A nanobody against a DUF4351 domain-containing protein from Desulfobacter

The target's only proline sits in a loop at an otherwise helical site, where leucines and isoleucines lie among lysines and acidic residues. The target is a DUF4351 domain-containing protein from Desulfobacter, possibly one domain of it, and the binder is a nanobody. All structures and binding effects described here are computed rather than measured.

Target sequence: MTLAEKTKNEGRLEGEIKGLKEAIELGIILKFPGDIDTVMAKVNKIDDLGTLKEIKETIKAAQDISEIMALLK

Starting nanobody: EVQLVESGGGLVRAGGSLRLSCAASLRISTGSNQGMGWFRQDPGKEREFVAAIRLDDGSTSYPDSVKGRFTISKDNARNAVYLQMNNLKPEDTAVYYCAVWSWDDASGSLYIYWGQGTQVTVSS

Predicted complex (target, then binder):
Amino acid sequence: MTLAEKTKNEGRLEGEIKGLKEAIELGIILKFPGDIDTVMAKVNKIDDLGTLKEIKETIKAAQDISEIMALLK
Amino acid sequence: EVQLVESGGGLVRAGGSLRLSCAASLRISTGSNQGMGWFRQDPGKEREFVAAIRLDDGSTSYPDSVKGRFTISKDNARNAVYLQMNNLKPEDTAVYYCAVWSWDDASGSLYIYWGQGTQVTVSS
Repeated sequence: MTLAEKTKNEGRLEGEIKGLKEAIELGIILKFPGDIDTVMAKVNKIDDLGTLKEIKETIKAAQDISEIMALLK
Repeated sequence: EVQLVESGGGLVRAGGSLRLSCAASLRISTGSNQGMGWFRQDPGKEREFVAAIRLDDGSTSYPDSVKGRFTISKDNARNAVYLQMNNLKPEDTAVYYCAVWSWDDASGSLYIYWGQGTQVTVSS
């Protein structure tokens, strides 16, 4: 793997993380607006794609903010 | 394809007011998982949430930084939302972007459309 390929892959990962955080923010605004500041403060510190994907999928089905908060720790 | 047309930005002195408008080119349904709102971005910083309104019931959301100063409202007949910005401060200077988004319950997919942005500059 060349340095150029490593740099390109890092940029792609950063873009995917940013997109997931935007999606989570927009979903929380719609479903749990009273919790947006608290949730996004924690979400913005997460850099793990798997965790962010799980949070995004959980927003779809969640009935209670506690389901989301459980994934944040 | 949805097009969002923003207007109302400009230069204003601290303590002043501006009213931003955002109209959508296609009818935006009043589905249960649809929102419209405003975000802003300073040069070199991440985009920041400013205001949102749910299209189904009109409920609104604001971060603490703008509560009491900014008010979002909607006009369903015009497919438009408005942002009334009062008591403006220099730190409110940014490009303001309108957005419309929806979660499709069946697929779980998020659909987002962004406007081109309108500059708001607050001078001291």

Numbering runs sequentially along each chain, not by an antibody scheme. At the start, the binder's framework residue Phe39 and CDR3 residues Trp101, Leu110 and Ile112 gather around target Leu26. Trp101 also reaches target Ile29 and Leu30, while framework Phe49 lies against target Ile29 and Ile36. All mutations are in the binder.

Trial 1. There is reason to expect that W103F makes binding stronger. In CDR3, Trp103 rests on target Gly27 and Lys56, whereas Phe103 keeps Gly27 and exchanges the lysine for Leu30. The smaller, wholly nonpolar ring may fit better against this hydrophobic helix face. The mutation is kept.

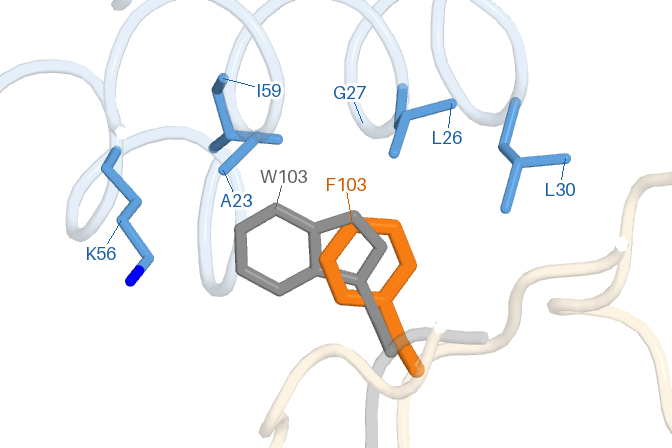
W103F near target Gly27, Leu30 and Lys56, with the old side chain gray, the new one orange and target residues blue. Here and below, any dashes link polar atoms that lie close in one sampled model; some don't hold up in repeat predictions, and the text doesn't count them.

Trial 2. Under F103H, the predicted interaction is strongly disfavoured. Phe103 covers target Gly27 and Leu30, but with histidine the binder cannot be placed reliably. A smaller, polar ring probably suits this nonpolar surface poorly, and phenylalanine stays.

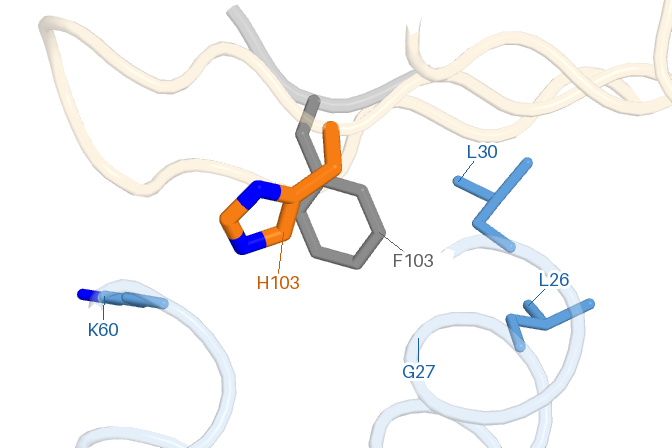
F103H beside target Leu26, Gly27, Leu30 and Lys60.

Trial 3. With G35V, the nanobody is predicted to bind much like the best design so far. Gly35 in CDR1 only grazes target Leu30; valine packs against it, and binder Phe103 gains contact with target Lys31. The extra packing brings no evident benefit and is not adopted.

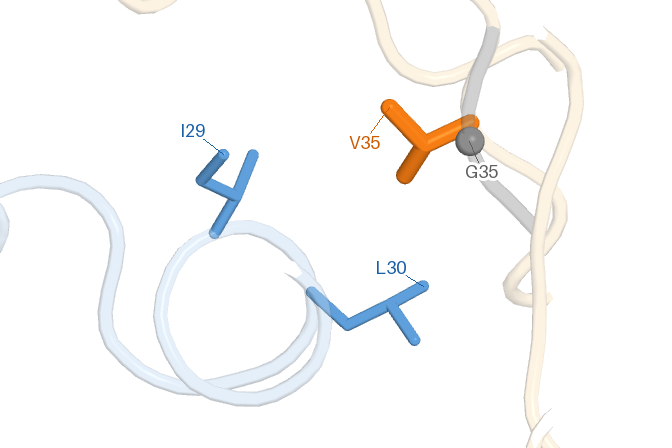
G35V beside target Ile29 and Leu30.

Trial 4. S109E is expected to strengthen binding. Neither serine nor glutamate holds a steady target contact from this CDR3 position, although binder Ala106 gains a backbone hydrogen bond to target Lys60. A negative charge may suit a loop lying near target Lys56 and Lys60, but that is an inference. Glu109 is carried forward.

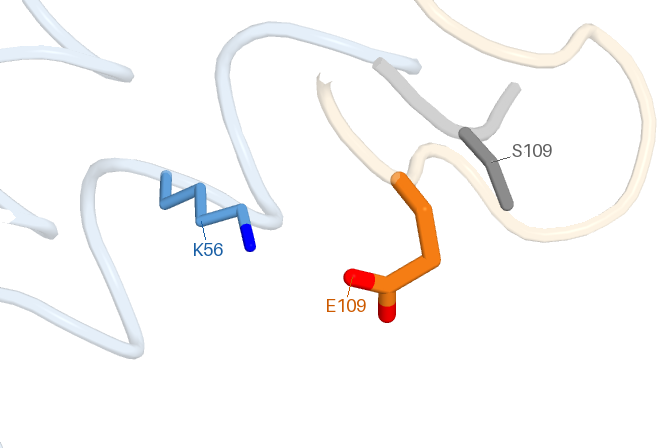
S109E with target Lys56.

Trial 5. Under A106Y, the modelled interaction is essentially unaffected. Ala106 in CDR3 makes a backbone hydrogen bond to target Lys60, which tyrosine merely brushes, while binder Arg54 gains packing on target Leu30. The large ring finds little to cover, and alanine remains.

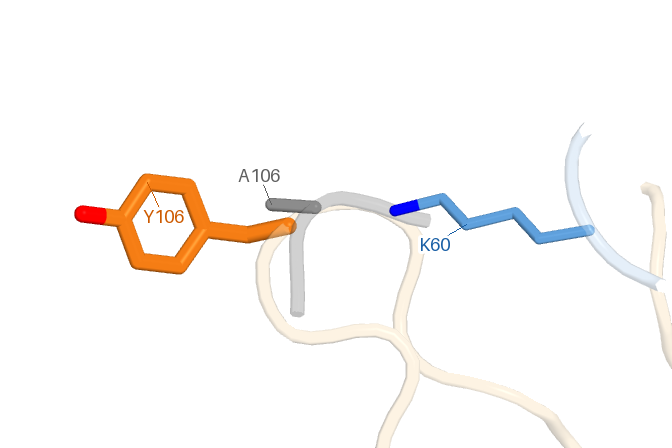
A106Y near target Lys60.

Trial 6. The G108P variant is predicted to bind about as tightly as the best design so far. Gly108 in CDR3 skims target Lys56 and Lys60, whereas proline rests on Glu57. Binder Phe103 shifts from target Leu26 towards Lys31, Ile59 and Lys60. The Ala106 hydrogen bond is lost, as is the packing of binder Ser61 on the target's proline, Pro33. Gains and losses may cancel, and the variant is set aside.

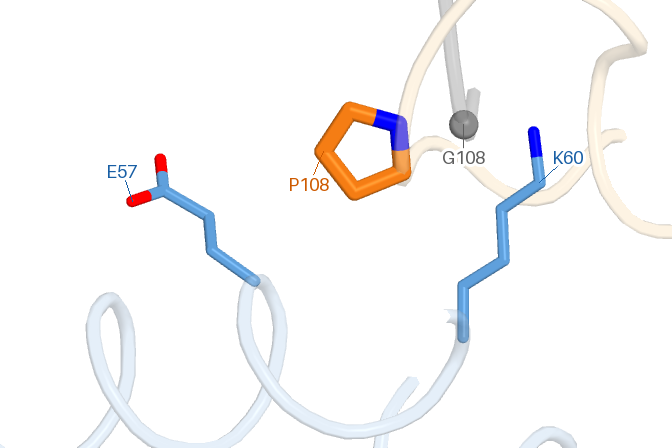
G108P with target Glu57 and Lys60.

Trial 7. There is reason to expect that I28L makes binding neither stronger nor weaker. Neither isomer makes lasting contact with the target from this CDR1 position, so isoleucine stays.

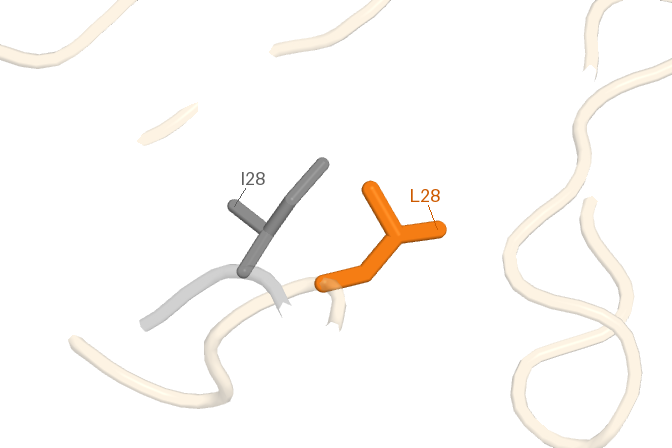
I28L, with no target residue close enough to be drawn.

Trial 8. Under G31S/G35A/S59I/G108P, the predicted interaction is favoured. In CDR1, position 31 stays clear of the target and Ala35 only grazes target Leu30. In CDR2, Ile59 packs on target Pro33, where serine had no steady contact, and in CDR3 Pro108 again meets target Glu57.

Binder Phe49 moves from target Ile36 to Glu25, while binder Ala52 and Arg54 gain packing on target Ile29 and Leu30, respectively. Binder Ser61 loses its packing on Pro33, and binder Asp64 its backbone hydrogen bond to target Asp37. Isoleucine against the proline ring is chemically plausible, but no single mutation can be credited, and G108P alone made little difference. All four are kept.

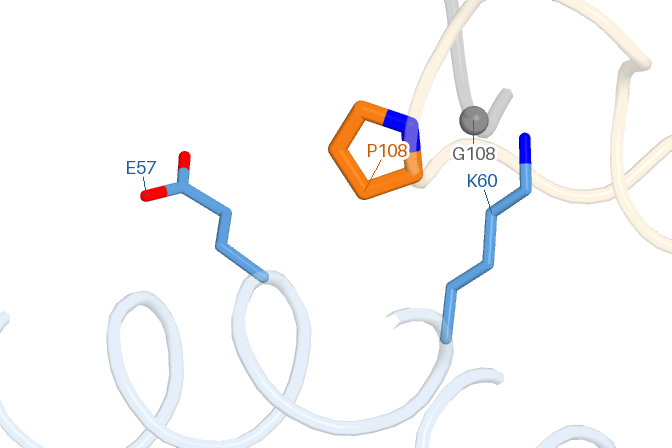
G108P, one of the four mutations, with target Glu57 and Lys60.

Trial 9. With I112D, the nanobody is predicted to bind more tightly. Both side chains touch target Leu26 from CDR3, so that contact does not explain the gain. In the framework, binder Arg47 now packs on target Glu22 and hydrogen-bonds to its backbone, although binder Glu46 brings a like charge near the same residue. Binder Phe49, Ala52 and Arg54 lose packing on target Glu25, Ile29 and Pro33, respectively. The benefit may come from a small reseating of the nanobody. Asp112 is retained.

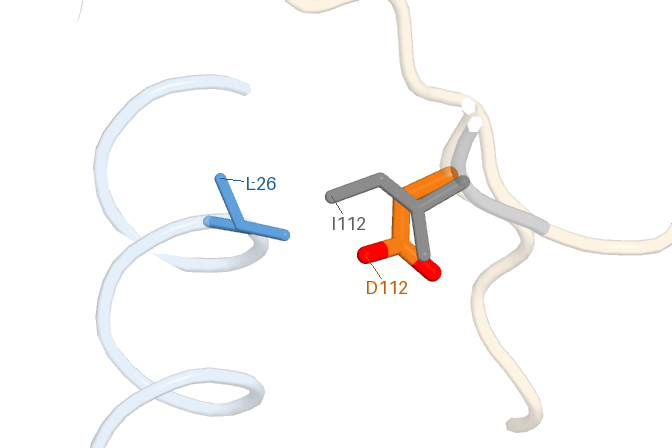
I112D beside target Leu26.

Trial 10. A106Y, on this newer background, is expected to leave binding much as it is. Alanine and tyrosine both make only glancing contact with target Lys60. Binder Arg47 loses its hydrogen bond to target Glu22 and a salt bridge to Glu25 at no apparent cost, which suggests that neither is essential. Alanine stays.

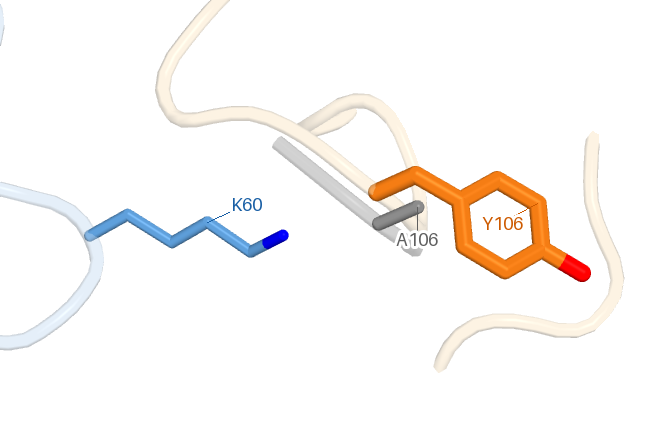
A106Y with target Lys60.

Trial 11. Under N33I/Q34Y/R54W/P108R, the computed interaction is heavily disfavoured. Beforehand, binder Asn33 and Arg54 pack on target Leu30, Arg54 also hydrogen-bonds to its backbone, Gln34 grazes it, and Pro108 rests on target Glu57. The variant has no dependable binding arrangement. Bulky groups may crowd Leu30, and arginine adds positive charge near the target's lysines, but these effects cannot be separated. The set is discarded.

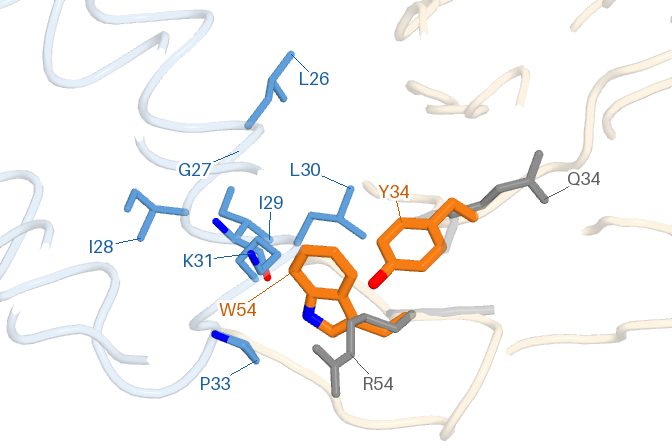
R54W and Q34Y, laid onto the earlier design's pose, near target Leu26, Ile29, Leu30, Lys31 and Pro33.

Trial 12. The N33D variant is predicted to bind about as well as the best design so far. Asn33 in CDR1 packs on target Leu30, whereas aspartate scarcely reaches it, and binder Arg47 loses its hydrogen bond to target Glu22. The asparagine's contact seems dispensable, but the mutation offers no advantage and is dropped.

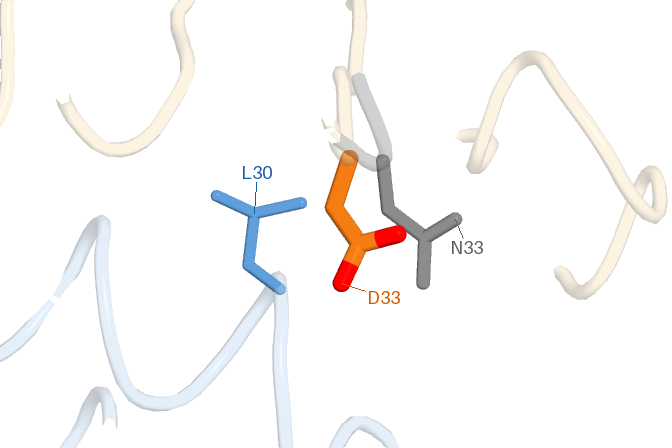
N33D beside target Leu30.

Trial 13. There is reason to expect that S32G has little effect on binding. This CDR1 position has no stable target contact with or without its side chain, and serine remains.

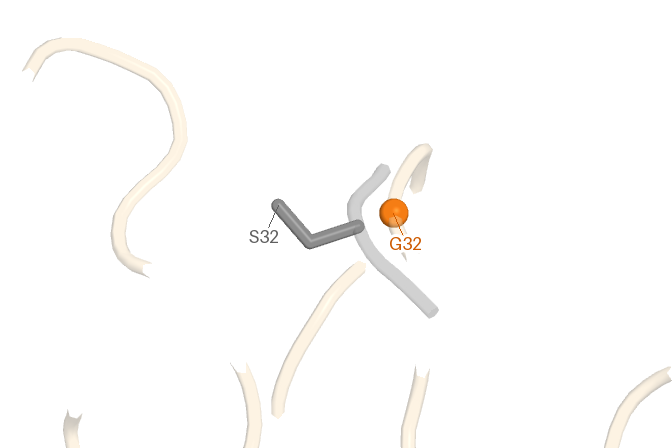
S32G, with no target residue near enough to be shown.

Trial 14. Under I28L, the predicted interaction is again about unchanged. Both residues remain out of steady contact with the target, so the mutation is not taken up.

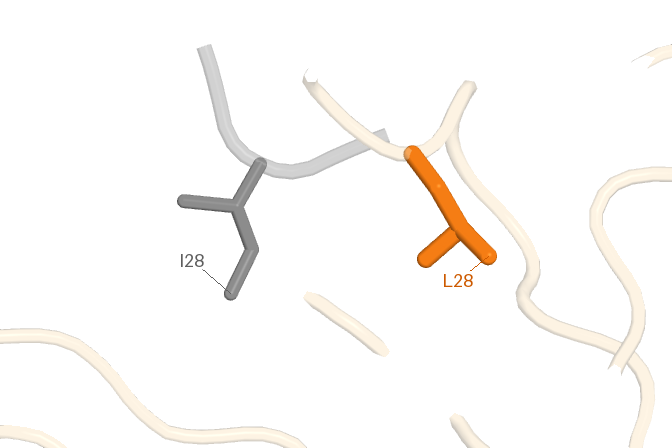
I28L, with the old binder laid onto the new pose and no target residue within drawing range.

Trial 15. With S61G/F103L/D104R/D112M, the nanobody is predicted to bind far more loosely. Ser61 in CDR2 packs on target Pro33 and hydrogen-bonds to its backbone, but glycine hardly touches it. Phe103 spans target Leu30, Lys31, Ile59 and Lys60, while leucine holds only the first two. Arg104 loses the backbone hydrogen bond that Asp104 makes to target Lys60, and Met112 still contacts target Leu26.

Binder Glu109 also loses a salt bridge it has by now formed with target Lys56, Trp101 leaves target Leu30, and Arg47 loses its hydrogen bond to target Glu22. Reduced packing and a charge reversal near lysines are plausible causes, though neither is isolated. None of the four is kept.

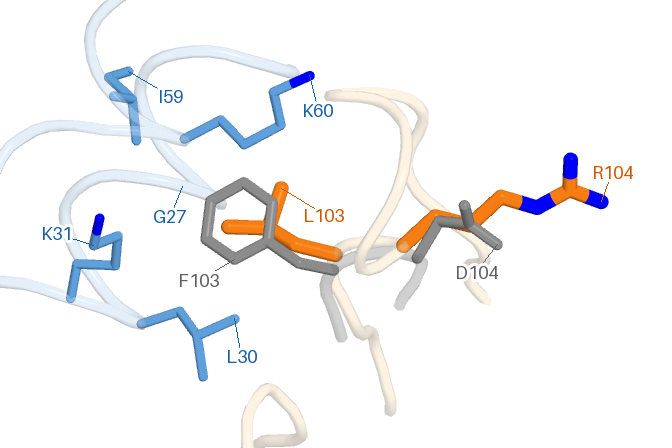
F103L and D104R with target Gly27, Leu30, Lys31, Ile59 and Lys60.

Trial 16. D104E is expected to weaken binding. This CDR3 position keeps both its charge and its backbone hydrogen bond to target Lys60. Binder Trp114 gains packing on target Leu26, while binder Arg47 loses its contacts with target Glu22 and Glu25. Because trial 10 tolerated the loss of Arg47's polar contacts, these changes do not clearly explain the result. The longer side chain may disturb the loop, and aspartate stays.

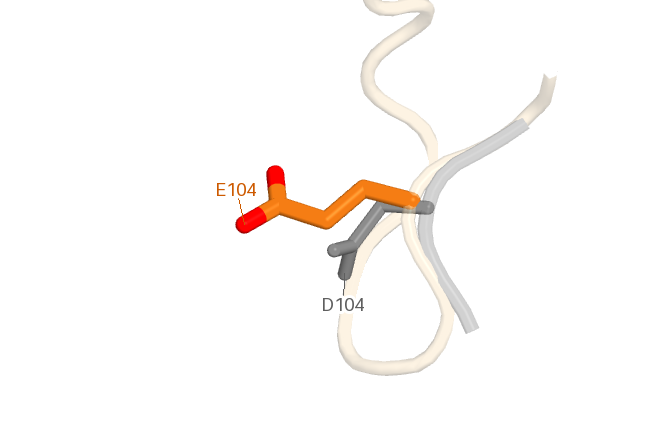
D104E, with no target residue close enough to appear.

Trial 17. Under N33W/A52W/W101F/P108E, the modelled interaction is strongly disfavoured. Before mutation, binder Trp101 covers target Leu26, Ile29 and Leu30 and hydrogen-bonds to the Leu26 backbone. Binder Asn33 touches target Leu30, Ala52 grazes Ile29, and Pro108 meets Glu57. The variant yields no trustworthy complex. Phenylalanine lacks the indole NH donor, two new tryptophans may crowd the helix, and Glu108 may repel Glu57, but the blame cannot be apportioned. The set is rejected.

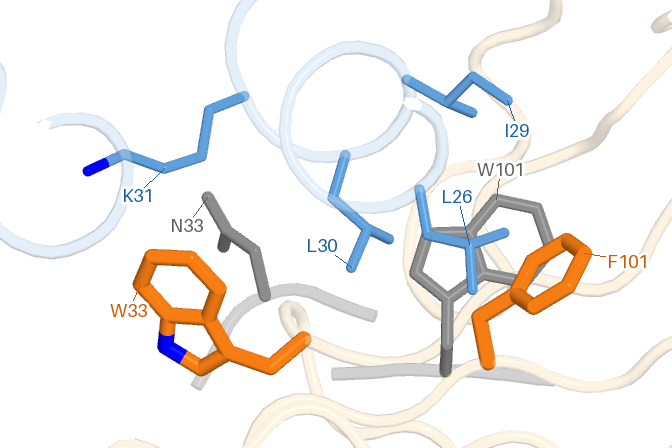
W101F and N33W with target Leu26, Ile29, Leu30 and Lys31.

The best design overall comes from trial 9 and carries G31S/G35A/S59I/W103F/G108P/S109E/I112D. It is predicted to bind far better than the starting nanobody, with a confidently modelled interface.

Final nanobody: EVQLVESGGGLVRAGGSLRLSCAASLRISTSSNQAMGWFRQDPGKEREFVAAIRLDDGITSYPDSVKGRFTISKDNARNAVYLQMNNLKPEDTAVYYCAVWSFDDASPELYDYWGQGTQVTVSS

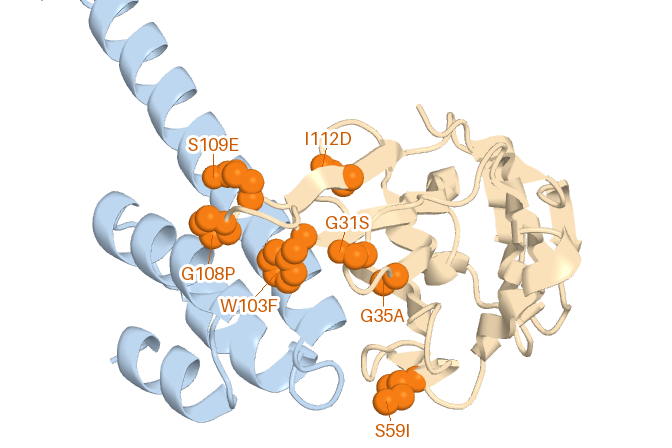
The final complex, with the target pale blue, the binder pale orange and side chains that differ from the start as orange spheres.

The predictions favour a binder that covers target Leu26, Ile29 and Leu30 with aromatic side chains, here Phe39, Phe49, Trp101 and Phe103. The clearest preference is at binder position 103, where phenylalanine outperforms tryptophan and histidine fares very poorly. Trp101 appears central, although it is never mutated alone. In CDR2, Arg54 and Ser61 supply hydrogen bonds to the backbone of target Leu30 and Pro33.

Near target Lys56 and Lys60, the predictions favour an acidic CDR3, with glutamate at 109, the shorter aspartate at 104, and backbone hydrogen bonds from binder residues 104, 105 and 107 to Lys60. Aspartate is also preferred to isoleucine at 112, for reasons that remain unclear. The single mutations tried in CDR1 and at position 106 offer little. The predictions argue against a polar ring at 103 and, less certainly because the mutations come in groups, against arginines in this stretch of CDR3 and several bulky additions around target Leu30.